Engineer: The binder covers a surface of strands and loops on a DUF4183 domain-containing protein from Paenibacillaceae. It is an antibody Fv, numbered sequentially along each chain.

Target: MLPEVNRYFYLSPTDIQLNSPVTIPATQFTNDQGQPVTEFVTLGPSSYSSLFLNGILQKSSLSRISANALTLNAMGGTIYAGTSIILEIIHFSVIMDP

Starting design: VH: QVQLQESGPGLVKPSETLSLTCTVSGFSVSSYSLHWVRQAPGKGLEWLGVISIKGRTVYNTPFTSRLTISVDTSKNQFSLKLSSVTAADTAVYYCARKFYLALDHWGQGTLVTVSS VL: EIVLTQSPDFQSVTPKEKVTITCRASQSVYKFLHWYQQKPDQSPKLLIKHATELASGIPSRFSGSGSGTDFTLTINSLEAEDAATYYCQQNADDEWTFGQGTKLEIK

Here is the predicted structure of the unmutated complex.
């Protein structure tokens, strides 16, 4: 069984101050093929998401994901300009062979 | 040319299941996220849920235990089932298509009355 | 849940006047805020998408502005056919919400 894997890539053009929630629209990301993204895939009960900042996995409490946007919660601190932000959404489905 | 049309019973008894079908033309149900919205008489619009292109659903929180949205690609239709209805579920039910960010096409709506 | 609060709930207006309707979100929705028009006994119709973008076939007297939490729908020269209820709607997260509606009547 192969999972459905979707990766989305964004390079922060400015510093992001996390003293309040910050929304990055899905349209600011590109996919694995370098194509513009219009929305993220919808998360279901068997979905996992991982957020990486400069390749470092972040706690799930840092973010919320919707089809239209990645929202970074107000956890304090700064994400500096030039930071690579990668969102990975993995979905597992059960396929029963007859 | 893009059209959506709700169909189903106009009267449903309390505690039973409300079942509606949206038949679409001018596009494939497999190519768009498809939504249900309702409006109680004299009230505002209430979002019920969505079935995405890949078949995953998101439901408005109050309805998660009672609502099922499904798609039938062979008939180019998608459906709503709402179980255990009460008079509070009396409303006009709309199906709608998301194009990019918003609901660009809506069905004409169908009134469902929950009454003994 | 992101709550959208519209103002006013109701407004009686004279043709050719400028009308402004506001929508305030309980948290930032960036520009994921859309406006719909609903005439009596009709389905809602998309008016403005993405805060400022006029939907296809909508007259230029309609405009939208705002981002974040405060949004405005403007009708620059009201026509009799604009009597309707107007709703804002957000989809910044996956659980969509509508404002309570603003009803415009012609005086």

Analyst: Structures and binding effects alike come from a model, with nothing measured in an assay.

Engineer: Take F to Y at light position 32, with D to K at light 93. Is that candidate a poorer predicted binder than the start?

Analyst: Yes, a far poorer one in the model. Light F32 in CDR-L1 rests against target P25, N68 and A69, while light D93 in CDR-L3 forms a salt bridge with target R64. The candidate has no reliable placement. Lysine may repel R64, or the hydroxyl may fit badly.

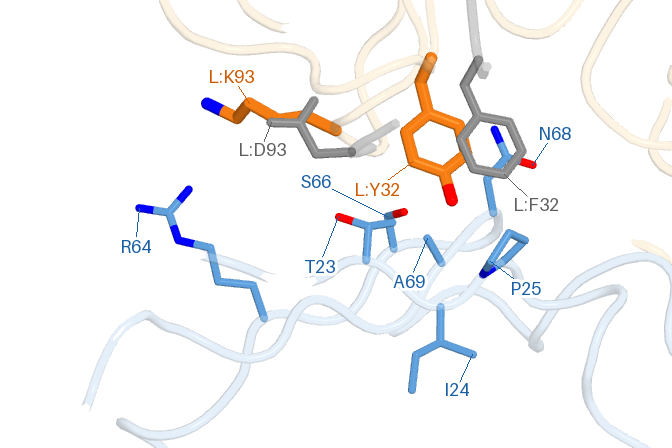
Light F32 to Y and D93 to K near target P25 and R64, with old side chains gray, new ones orange and target residues blue. These views use one predicted model apiece and draw its polar contacts as dashes; the text goes by what most predictions agree on, which may be fewer bonds.

Engineer: Is R to L at heavy position 56 tolerated without loss of predicted affinity?

Analyst: No, predicted affinity falls. This CDR-H2 arginine pairs with target E4, and touches and hydrogen-bonds to both T42 and H91. Leucine cannot supply those polar links, which may explain the loss, though its pose is uncertain.

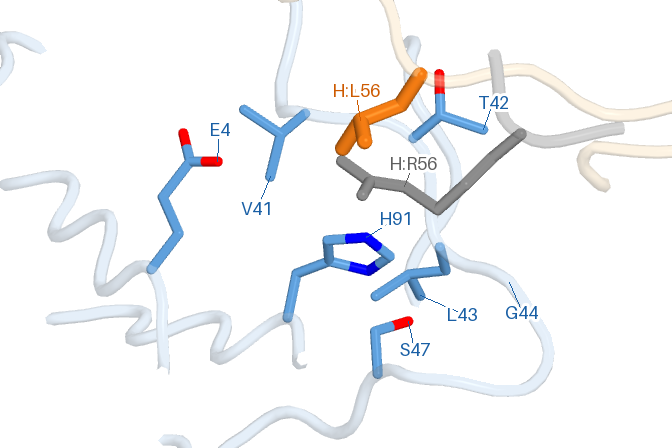
Heavy R56 to L beside target E4, T42 and H91.

Engineer: Any expected benefit from A to L at light position 92?

Analyst: Yes, a large predicted benefit, making this the current lead. Either residue bonds through its CDR-L3 backbone to target S66, so that contact doesn't explain the gain. Elsewhere, heavy S33 gains a hydrogen bond to target E39, and heavy K54 and Y100 reach target V41 and T38, respectively. Heavy K54 loses its salt bridge to target E4, and light Y30 leaves target P25. The binder may sit slightly differently.

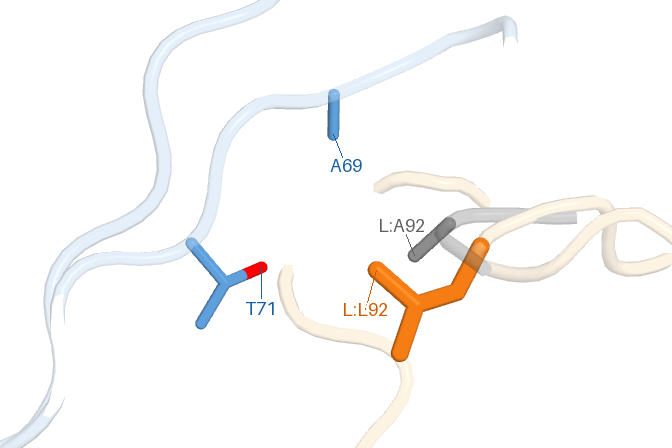
Light A92 to L near target A69 and T71.

Engineer: Does L to T at heavy position 101, with Y to F at light 30, tighten or loosen the modelled complex?

Analyst: It tightens the modelled complex, and both changes carry forward. In CDR-L1, light F30 keeps tyrosine's contacts with target P21 and T23 and adds V22 and T71. In CDR-H3, heavy 101 gives up target T27 and N68, while light N91 loses a hydrogen bond to N68. The less polar ring may settle better, but neither change can be credited alone.

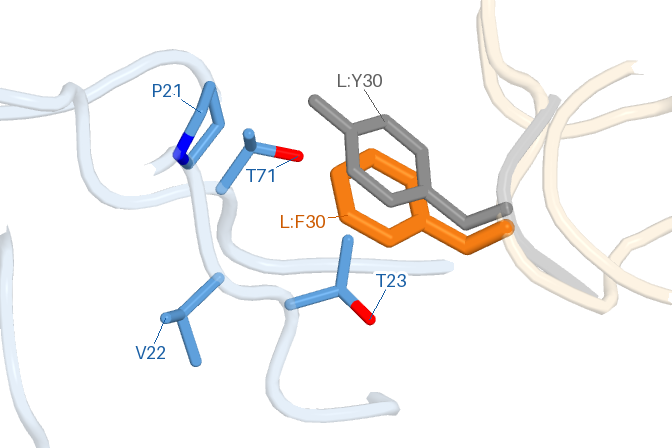
Light Y30 to F among target P21, V22, T23 and T71.

Engineer: Does K to T at heavy position 54, with R to K at heavy 56, compromise predicted recognition?

Analyst: Yes, predicted recognition suffers. Threonine only grazes target E4 and V41, where heavy K54 nestles. Heavy K56 keeps target H91 but loses arginine's links to E4 and T42, suggesting that positive charge alone is insufficient.

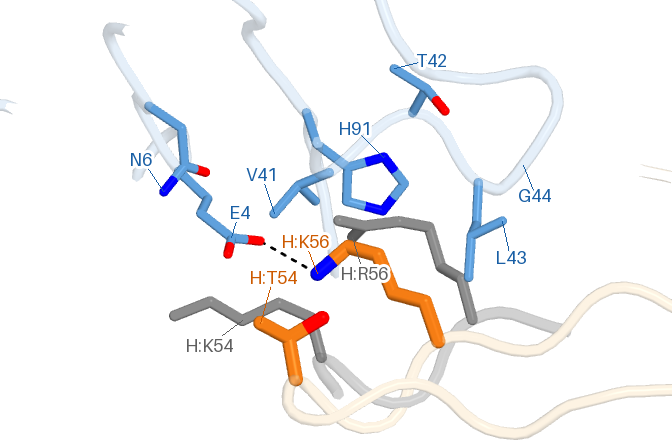
Heavy K54 to T and R56 to K near target E4, V41, T42 and H91.

Engineer: Does F to I at light position 30 raise, lower or preserve computed binding?

Analyst: It lowers computed binding sharply. Isoleucine retains target T23 but loses P21, V22 and T71, although light N91 regains its bond to target N68. A broad ring seems to cover this patch better than a branched chain.

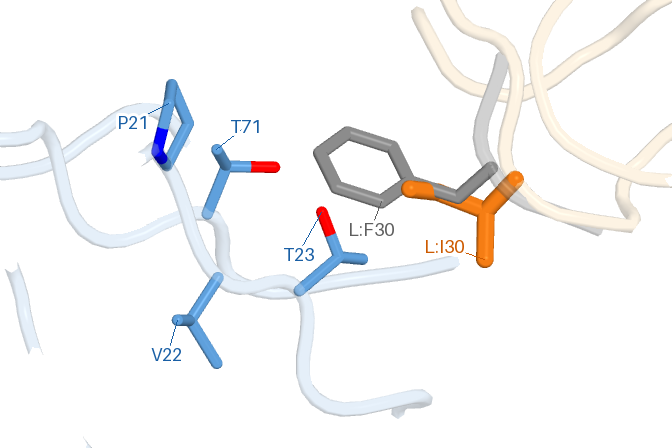
Light F30 to I beside target P21, V22, T23 and T71.

Engineer: Does K to Q at heavy position 98 give a poorer predicted binder than the current lead?

Analyst: Yes, a much poorer predicted binder. This CDR-H3 lysine makes a salt bridge with target E39 and a hydrogen bond with N68. Losing the charge is a plausible cause, but the candidate cannot be placed reliably.

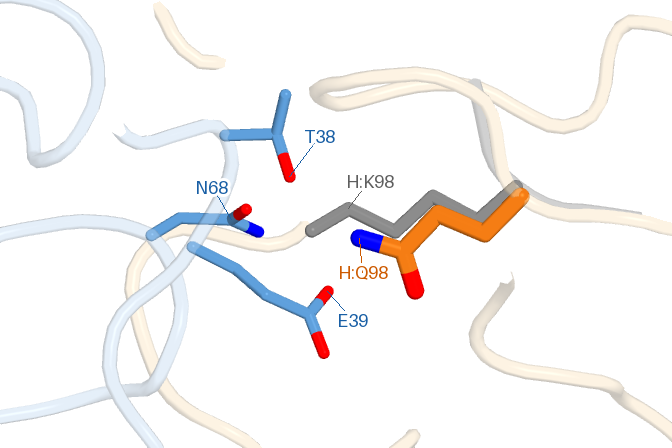
Heavy K98 to Q, overlaid on the earlier design's pose, near target E39 and N68.

Engineer: Is F to H at light position 32 expected to be tolerated?

Analyst: No, predicted affinity drops steeply. Phenylalanine lies against target T23, P25, N68 and A69. The smaller, more polar histidine probably suits that surface poorly, though its placement is unresolved.

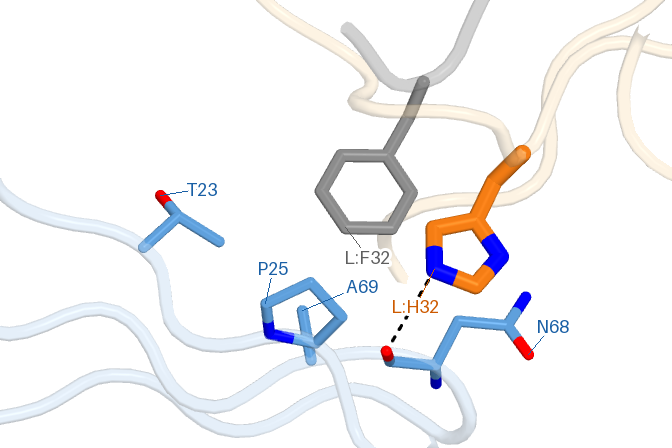
Light F32 to H among target T23, P25, N68 and A69.

Engineer: Any predicted gain from N to V at light position 91?

Analyst: Yes, a predicted benefit, and valine joins the current lead. The backbone hydrogen bond to target N68 persists, and heavy T101 now rests against N68 too. Valine may help CDR-L3 and CDR-H3 settle around it.

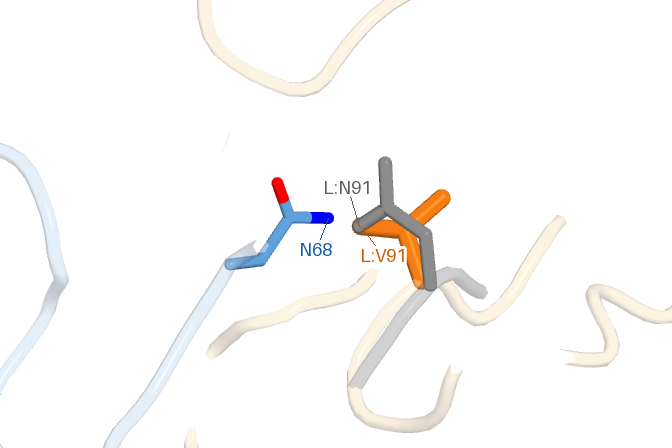
Light N91 to V beside target N68.

Engineer: In the model, does T to S at heavy position 101, with F to L at light 30, tighten or loosen the complex?

Analyst: It greatly loosens the modelled complex. Serine, lacking threonine's methyl, only brushes target N68, and leucine keeps just target T23 from the ring's patch. That resembles the isoleucine result, though either change could contribute.

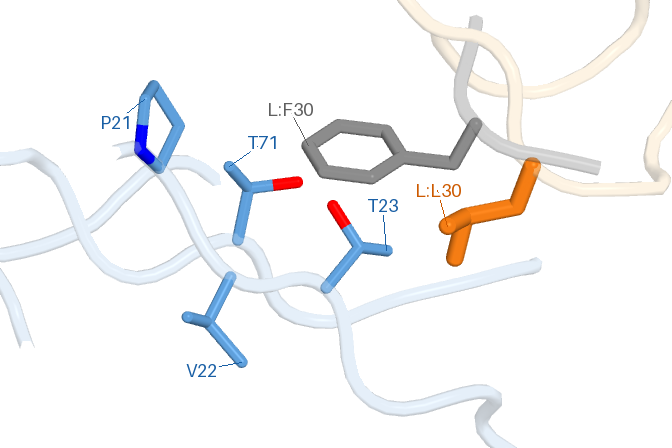
Light F30 to L near target P21, V22, T23 and T71.

Engineer: Does K to R at heavy position 54, with L to Q at light 92, compromise modelled recognition?

Analyst: Yes, modelled recognition weakens. Arginine stays against target V41 and adds a salt bridge to E4 and a hydrogen bond to N6. Glutamine keeps the backbone bond to target S66 and also bonds to T71. These contacts don't explain the loss, though stripping water from polar groups may cost more than the bonds return.

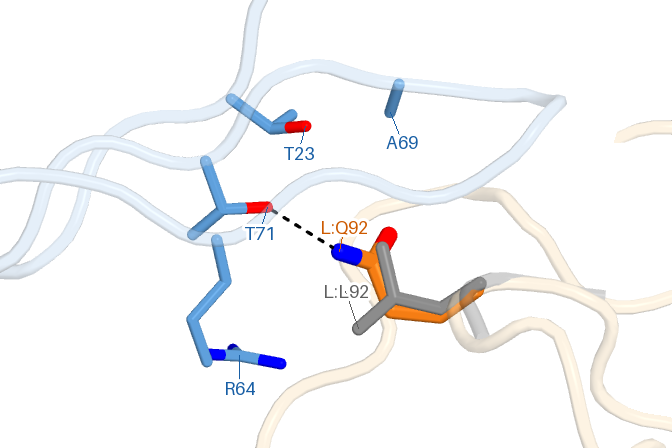
Light L92 to Q near target T23, R64, A69 and T71.

Engineer: Does D to Y at light position 93, with W to N at light 96, raise, lower or preserve predicted binding?

Analyst: It roughly preserves predicted binding, and the current lead stays. Tyrosine leans on target R64, which aspartate by now scarcely reaches, and asparagine drops tryptophan's faint contact with target N68. Both positions may be peripheral, or the effects may cancel.

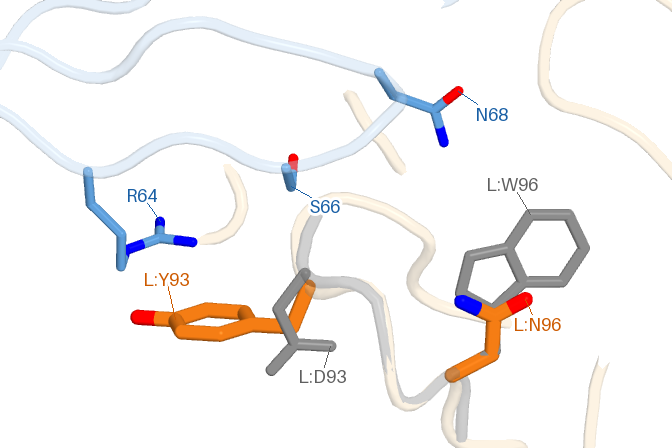
Light D93 to Y and W96 to N near target R64, S66 and N68.

Engineer: Is the candidate with D to L at light position 94 a poorer predicted binder?

Analyst: Yes, predicted to be far poorer. Leucine still touches target S66 but loses aspartate's hydrogen bond to the A67 backbone. That bond probably anchors CDR-L3, and a new contact between heavy V58 and target T42 doesn't compensate.

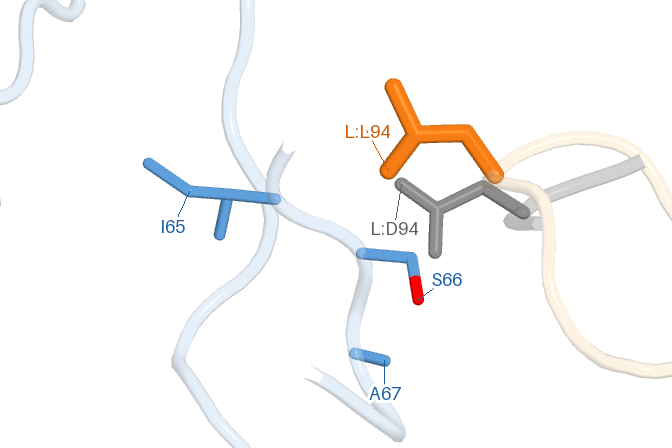
Light D94 to L beside target S66 and A67.

Engineer: Is K to Y at heavy position 98 tolerated in the model?

Analyst: No, much of the predicted affinity is lost. Tyrosine keeps a hydrogen bond to target N68 and touches E39, and heavy V58 reaches target T42, but the salt bridge disappears. Together with glutamine's result, this points to a need for positive charge.

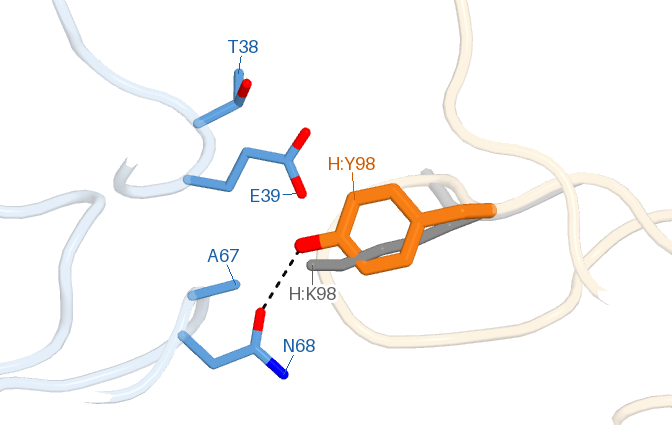
Heavy K98 to Y near target E39 and N68.

Engineer: Any expected benefit from S to K at heavy position 33?

Analyst: None, it's a predicted liability. This CDR-H1 serine hydrogen-bonds to target E39. Lysine makes a salt bridge there and bonds to target T42, while heavy K54 loses target V41. The cause is unclear, but heavy K98 already pairs with E39, so another long cation may crowd the site.

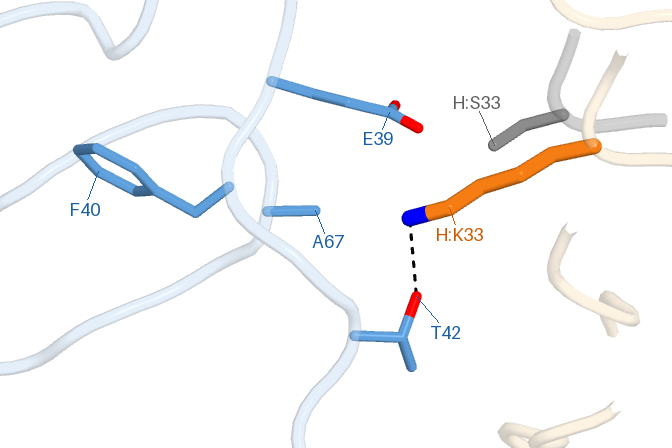
Heavy S33 to K beside target E39 and T42.

Engineer: Does S to N at heavy position 52, with F to Y at light 30, tighten or loosen the computed complex?

Analyst: It loosens the computed complex greatly. Heavy 52 in CDR-H2 only skims the target either way, but heavy R56 loses its hold on target T42. Light Y30 keeps target P21, T23 and T71 but loses V22. Either disturbance could be responsible.

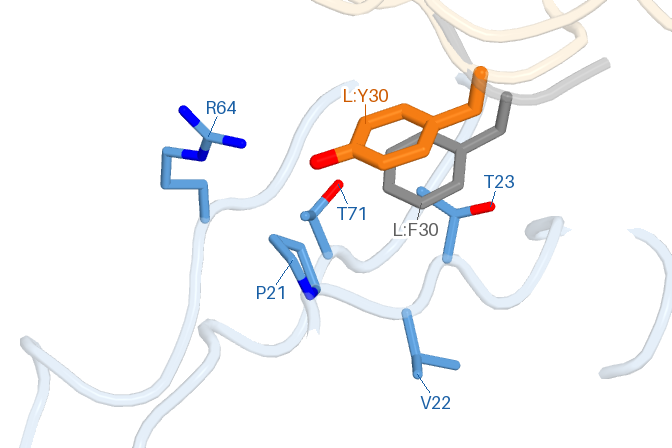
Light F30 to Y among target P21, V22, T23 and T71.

Engineer: Which candidate ranks highest overall?

Analyst: The one carrying light F30, V91 and L92 with heavy T101. It is predicted to bind far better than the start, with a confidently modelled interface.

Its sequence: VH: QVQLQESGPGLVKPSETLSLTCTVSGFSVSSYSLHWVRQAPGKGLEWLGVISIKGRTVYNTPFTSRLTISVDTSKNQFSLKLSSVTAADTAVYYCARKFYTALDHWGQGTLVTVSS VL: EIVLTQSPDFQSVTPKEKVTITCRASQSVFKFLHWYQQKPDQSPKLLIKHATELASGIPSRFSGSGSGTDFTLTINSLEAEDAATYYCQQVLDDEWTFGQGTKLEIK

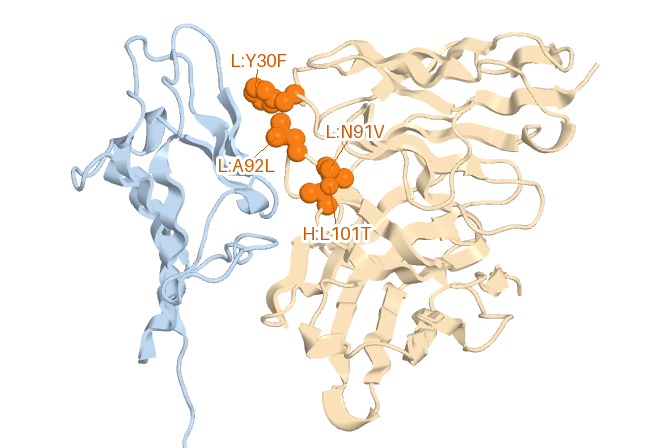
The final complex, with the target pale blue, the binder pale orange and side chains that differ from the start as orange spheres.

Engineer: What does this target want from a binder?

Analyst: On the light chain, the predictions favor phenylalanine at 30 over target P21 to T23 and T71, phenylalanine at 32 against target P25, and aspartate at 94 for the target A67 backbone. They prefer nonpolar valine at light 91 and leucine at light 92, whose backbones bond to target N68 and S66.

On the heavy chain, they favor arginine at 56 for target E4, T42 and H91, lysine at 98 for target E39 and N68, and a small serine at 33. They argue against aliphatic replacements at light 30, more polar rings at light 32, and removing the charge at heavy 56, heavy 98 or light 94. Extra salt bridges or hydrogen bonds do not by themselves improve predicted binding.